A small binder faces an awkward chemical problem on this surface antigen domain-containing protein from Bosea. The site is a stretch of strands and loops where greasy side chains and exposed backbone lie among charged groups. How can a helical binder cover the former without stranding the latter away from water?

The target: MPSRGSQKPSALSSLAAELGPEDLRRADGAMAVALDPQGNGASVSWDNPQSGSKGSFTPVGGPFLRSDEICRAFVAAVQTQTKPAKLQGMACRPSGGEWAVKDVKPWKG

The 65-residue starting binder: SSYSYEESKERLRKYAKDLGDPEWQEIAEYVIENGYEAFGMSEATFKEFLEDMIKQLKAKKAAKA

Co-folded model of the target and the binder:
């Protein structure tokens, strides 16, 4: 049963049109872990066995401040049943808030 | 950091190349080509961001050894 249908749309959905809500939930979770300022900078993978979609997030550089938010750049890979995609972007969060993607676009497209 | 902005860009290119990973070379060029305004930073802050990327690349290189 989905429990979070009222969240603002993820920018990831506009770049990987085949990703459904559960794919995006899993991707958002992996992103949050990958971008954590206290993490070790390693890539974090996600997968959804129900859809067959999977991907990863890799932080690029360290965290930085912008407009009173903490931000981090990343590259991401997304593999759906039909095609792979690579993405580049940046996500930010306010103090105590959740990560929101601010800028994402295809990379090596 | 004691490096100038132009020096930090060239250092980033060097360390990305030294890693031997074509993907990281492309990431480095993406960052340099977009520049500090695209990331919403001052030049000084972006220089430190470049130096943070260099530390990241050095750590990745050391892990491959």
């Amino acid at each position: 049963m989905p429990s979070r249908g009222s969240q603002k749309p993820s920018a990831l959905s506009s770049l990987a049109a085949e990703l459904g809500p559960e794919d995006l939930r899993r991707a958002d979770g992996a992103m949050a872990v990958a971008l954590d300022p206290q993490g070790n900078g390693a890539s974090v993978s996600w997968d959804n066995p129900q859809s067959g979609s999977k991907g990863s997030f890799t932080p690029v550089g360290g965290p930085f401040l912008r407009s009173d938010e903490i931000c981090r750049a990343f590259v991401a890979a997304v593999q759906t049943q039909t095609k792979p995609a690579k993405l580049q972007g940046m996500a930010c969060r306010p103090s105590g808030g959740e990560w929101a993607v601010k800028d994402v676009k295809p990379w090596k497209g | 950091s004691s490096y100038s902005y132009e020096e930090s860009k060239e250092r980033l290119r060097k360390y990305a190349k030294d890693l031997g990973d074509p993907e990281w070379q492309e990431i480095a060029e993406y960052v340099i080509e977009n520049g500090y305004e695209a990331f919403g930073m001052s030049e000084a802050t972006f220089k430190e961001f470049l130096e943070d990327m260099i530390k990241q690349l050095k750590a990745k290189k050391a892990a491959k050894a």

Nothing here is measured in a lab; structures and outcomes alike are computed. Each variant is made from the running best, and target residues are always identified as the target's.

## Variant 1: W24M

Q: Does W24M strengthen the binder's predicted hold on the target?

A: No, predicted binding gets much weaker. W24, in helix 2, lies against target T58 and V60, whereas the methionine variant has no reliable pose. A thin chain probably cannot replace the broad ring.

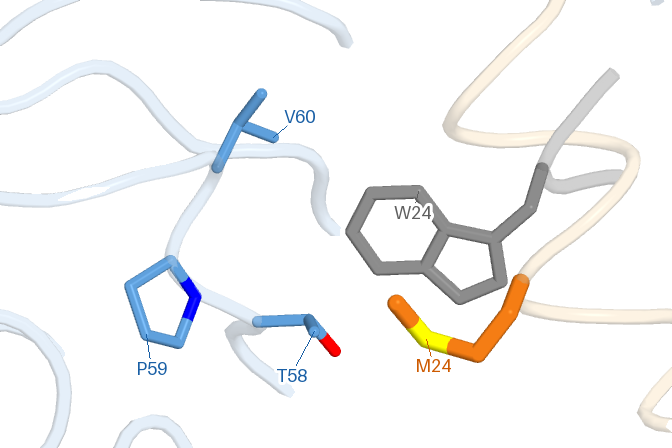
W24M beside target T58, P59 and V60, with the old side chain gray, the new one orange and target residues blue. Dashes in these pictures mark polar contacts in a single prediction; the description keeps to bonds found in a majority of the models.

## Variant 2: E26V

Q: Would E26V be a gain or a loss?

A: A large predicted loss. E26, also in helix 2, rests against target W107. Valine might seem a good partner for that ring, yet no convincing complex forms. The contacts do not explain why.

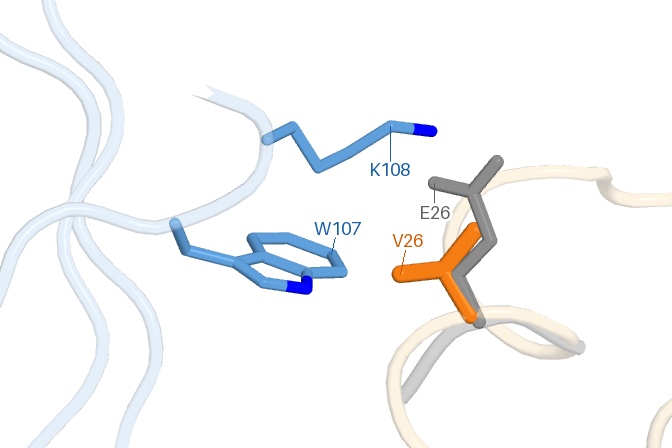
E26V, laid onto the earlier pose, near target W107 and K108.

## Variant 3: F39N

Q: Is modelled binding impaired by F39N?

A: Yes, severely, in the prediction. The loop residue F39 only grazes target F64, R66, A73 and M90, but with asparagine the placement becomes uncertain. These mostly greasy surroundings may need a nonpolar neighbor.

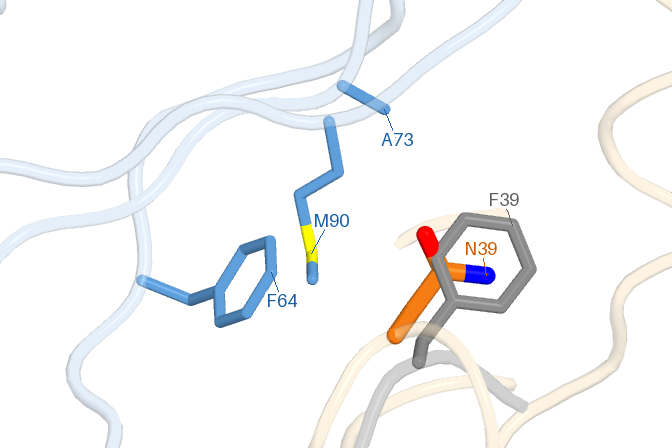
F39N near target F64, A73 and M90.

## Variant 4: E23D, I27K and F49N

Q: Should E23D, I27K and F49N together be avoided?

A: Yes, predicted binding drops sharply. Beforehand, E23 forms a salt bridge with target K86, I27 covers target V60, V75 and W107, and F49 in helix 3 meets target G61 and F64. Afterward, no dependable pose remains. Polar groups at greasy contacts are plausible culprits, but no single mutation can be blamed.

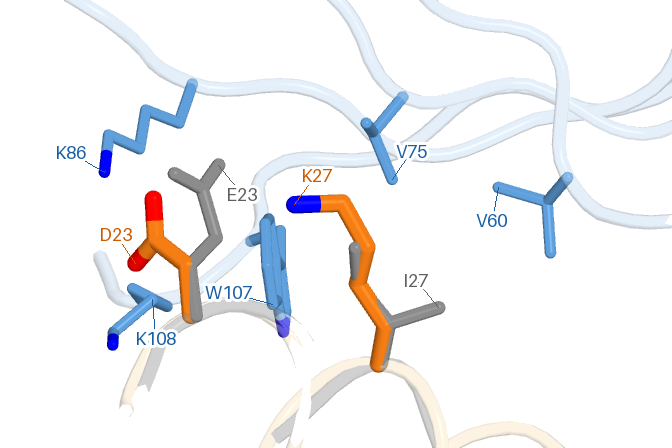
I27K and E23D, laid onto the earlier pose, near target V60, V75, K86, W107 and K108.

## Variant 5: E26D

Q: Relative to the running best, would E26D be expected to raise or lower binding?

A: Neither; predicted binding stays about level. Aspartate still leans on target W107, and F49 picks up target V60. Given the valine result, polarity or charge may matter more than length here. The running best keeps E26.

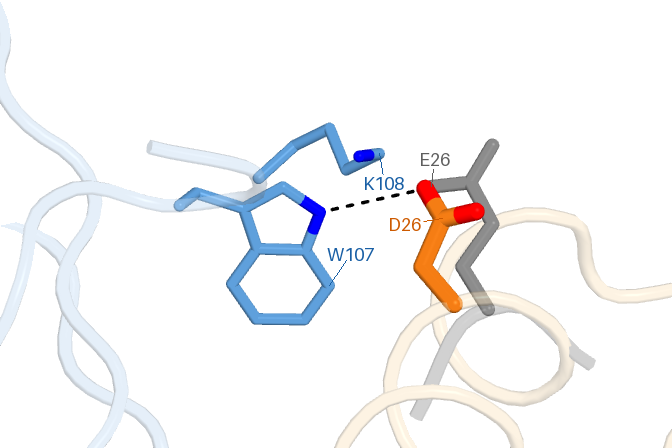
E26D near target W107 and K108.

## Variant 6: W24F

Q: Is the W24F variant predicted to bind less or more avidly than the running best?

A: Far less avidly, as modelled. Tryptophan's contacts with target T58 and V60 give way to an uncertain pose. Being aromatic is apparently not enough; the larger ring or its NH may be needed.

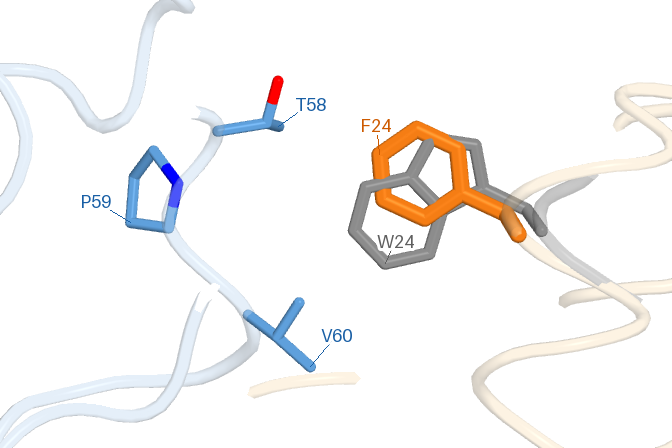
W24F, laid onto the earlier pose, near target T58, P59 and V60.

## Variant 7: Y30Q

Q: Does Y30Q strengthen the binder's modelled grip?

A: Yes, it strengthens predicted binding. Tyrosine in helix 2 lies against target Q88 and K105, while glutamine turns to target W107, which E23 leaves. N34 gains a hydrogen bond to target Q88. A slimmer, flexible chain may let this end of the helix settle better. Y30Q joins the running best.

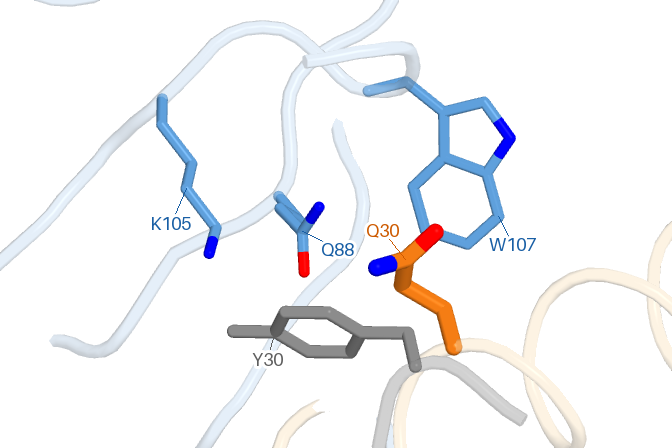
Y30Q among target Q88, K105 and W107.

## Variant 8: M53F

Q: Is M53F a gain or a loss for computed binding?

A: Neither one, by prediction. Both side chains at this helix 3 position cover target V60 and G61, so either seems to supply enough nonpolar surface. Elsewhere, E23 replaces Q30 against target W107. The running best keeps M53.

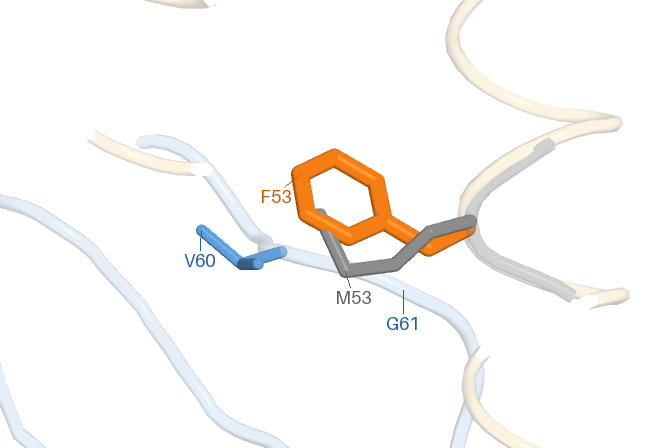
M53F beside target V60 and G61.

## Variant 9: E23R

Q: Is E23R expected to impair binding?

A: Yes, predicted binding is badly impaired. The salt bridge from E23 to target K86 is gone, and no trustworthy pose emerges. Arginine would put a positive charge beside another, which probably disfavors docking.

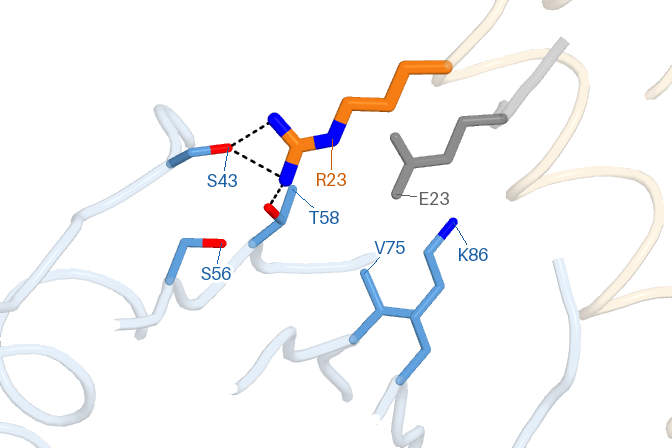
E23R near target S43, S56, T58, V75 and K86.

## Variant 10: W24D

Q: Is W24D a mutation to avoid?

A: Yes, modelled binding falls steeply, with no reliable placement. Aspartate is too short to cover target T58 and V60 as tryptophan does, and its charge is costly to bury. Like methionine and phenylalanine, it points to a need for the full indole ring.

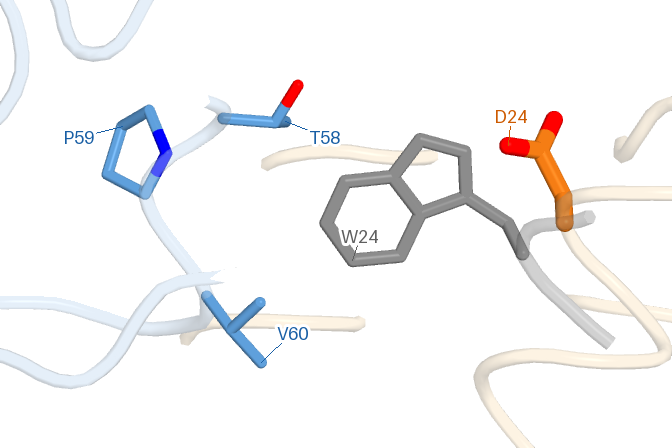
W24D near target T58, P59 and V60.

## Variant 11: F39M, M53F and K60L

Q: Would F39M, M53F and K60L together be expected to raise or lower binding?

A: Raise it, the prediction suggests. M39 keeps phenylalanine's backbone hydrogen bond to target R66 and adds packing against target F64. F53 covers target V60 and G61 as methionine does. K60, in helix 3, brushes target G41, while L60 has no lasting contact. W24 loses target V60.

The new packing at 39 is a tempting explanation, since M53F alone is neutral, but this variant does not isolate it. All three mutations are carried forward.

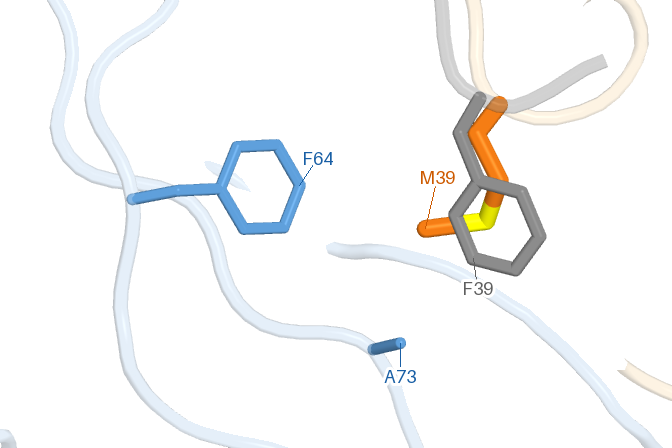
F39M near target F64 and A73.

## Variant 12: F53S

Q: Does F53S make the modelled binder hold on less or more avidly?

A: Much less avidly, the prediction says. F53 covers target V60 and G61, and with serine the binder finds no settled position. Methionine and phenylalanine both serve here, so nonpolar bulk is the likely requirement.

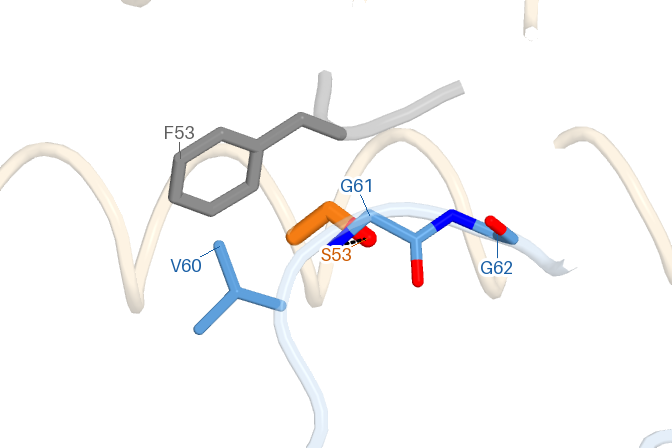
F53S near target V60, G61 and G62.

## Variant 13: F49M

Q: Does F49M tighten the predicted hold on the target?

A: No, computed binding gets much weaker. F49 spans target V60, G61, F64 and A73, while methionine merely skims target V60 and G61. I27 loses target V60, M39 loses target F64, and F53 loses target G61. New contacts, T45 with target F64 and D52 with target G61, do not compensate. The rigid ring seems to organize its neighbors.

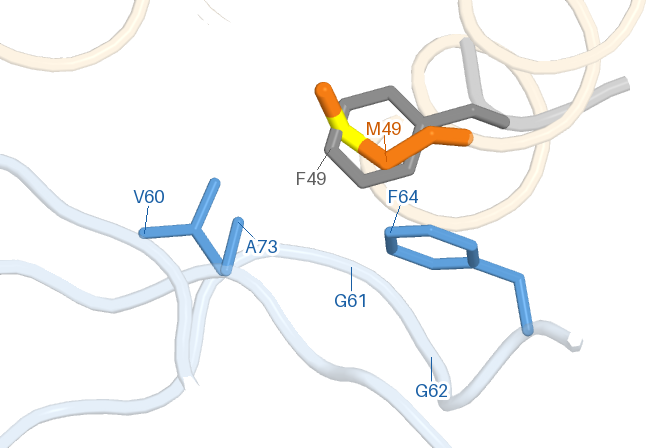
F49M near target V60, G61, G62, F64 and A73.

## Variant 14: Q30M

Q: Would Q30M count as a gain or a loss?

A: A predicted gain. Glutamine touches target W107, while methionine also reaches target V75 and Q88. N34 gives up a hydrogen bond to target K105, and F49 leaves target V60. Methionine plausibly keeps glutamine's flexibility while suiting this greasy patch better. Q30M enters the running best.

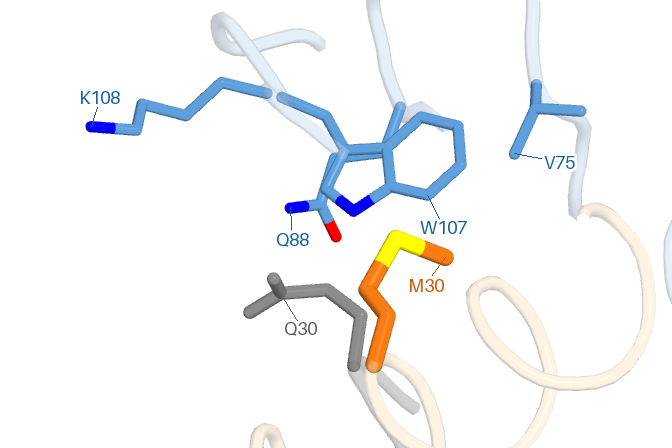
Q30M among target V75, Q88, W107 and K108.

## Variant 15: N34D

Q: Is predicted binding impaired by N34D?

A: Yes, heavily, as computed. N34, in helix 2, trades its hydrogen bond to target Q88 for a salt bridge from aspartate to target K105, and M30 loses target V75. An exposed ion pair competes with water and may be worth less than the contacts it displaces.

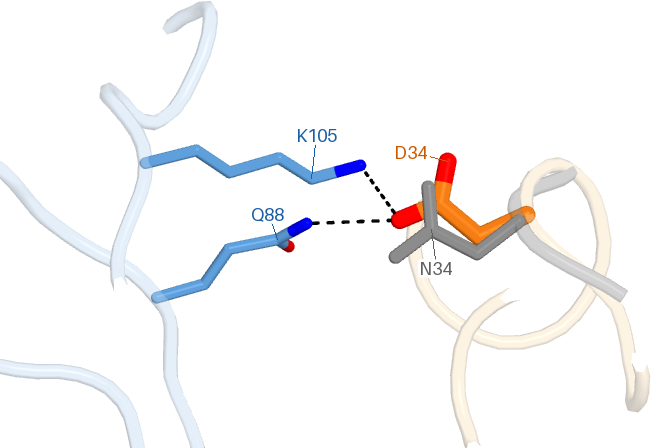
N34D near target Q88 and K105.

## Variant 16: M39E, F49K and F53S

Q: Should the combination M39E, F49K and F53S be avoided?

A: Yes, predicted binding plunges. The original side chains together cover target V60, G61 and F64; their polar replacements yield no credible pose. F53S alone causes a large loss, so the effects of the two new charges cannot be separated out.

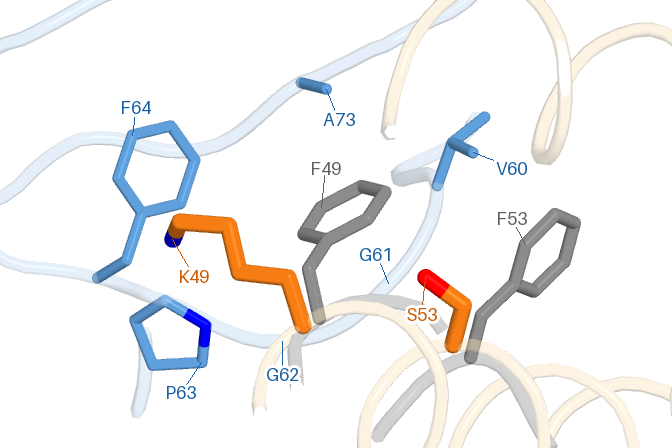
F49K and F53S, laid onto the earlier pose, near target V60, G61, G62, P63, F64 and A73.

## Variant 17: E23Q, E26P and M30L

Q: Relative to the running best, would E23Q, E26P and M30L be expected to raise or lower binding?

A: Lower it, by prediction. Q23 loses the salt bridge to target K86 and only brushes target S43 and T58. P26 sits against target W107, which E26 by now hardly reaches. L30 keeps target Q88 and W107 but misses target V75. Q56 gains packing and a hydrogen bond at the backbone of target G41, and L60 meets target A42.

The missing bridge, reduced packing or proline's strain on the helix could each contribute. The pose does survive without an acid at 26.

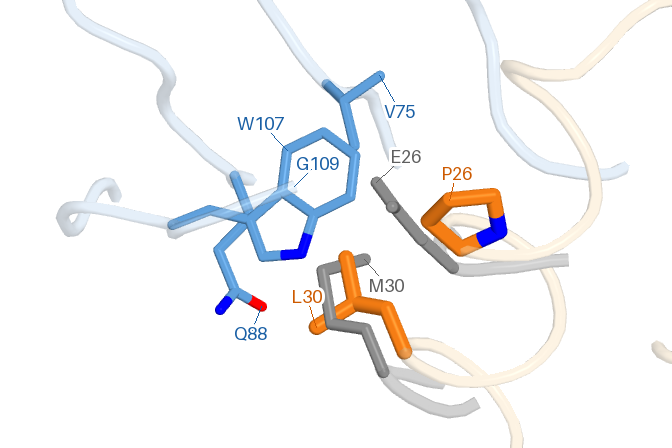
M30L and E26P near target V75, Q88, W107 and G109.

## Variant 18: L60K

Q: Is the L60K variant expected to bind less or more avidly than the running best?

A: About equally avidly, by prediction. Leucine has no persistent target contact, and lysine just grazes target G41. With M53F also neutral alone, F39M becomes the likeliest source of variant 11's gain, though it is never tested singly. L60 stays.

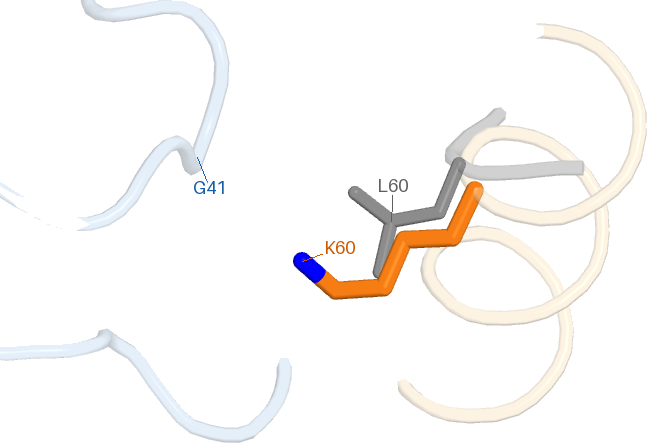
L60K near target G41.

## What the target wants

The overall best is variant 14, carrying Y30M, F39M, M53F and K60L. It has a confidently modelled interface and is predicted to bind far better than the start.

Its sequence: SSYSYEESKERLRKYAKDLGDPEWQEIAEMVIENGYEAMGMSEATFKEFLEDFIKQLKALKAAKA

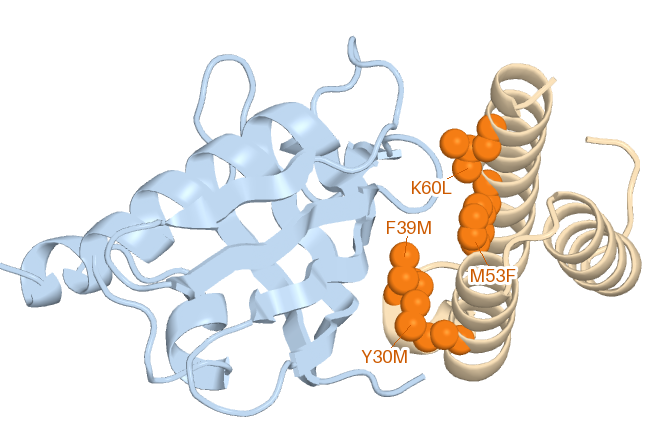
The final complex, with the target pale blue, the binder pale orange and side chains that differ from the start as orange spheres.

Along helix 2, the predictions favor tryptophan at 24 against target T58, and methionine at 30 beside I27, together covering target V75 and W107. Around this packing, they favor glutamate at 23 for target K86 and neutral asparagine at 34 for target Q88.

Over target V60, G61 and F64, they favor a nonpolar cluster: phenylalanine at 49, phenylalanine or methionine at 53, and methionine at 39. M41 also meets target F64, and Q56 hydrogen-bonds to the backbone of target P59 and G61, though neither is varied. Position 26 accepts either acid, and 60 takes lysine or leucine.

The predictions argue against smaller side chains at 24, methionine at 49, small polar residues at 39 or 53, arginine at 23 and valine at 26. They also disfavor aspartate at 34, even though it makes a new salt bridge.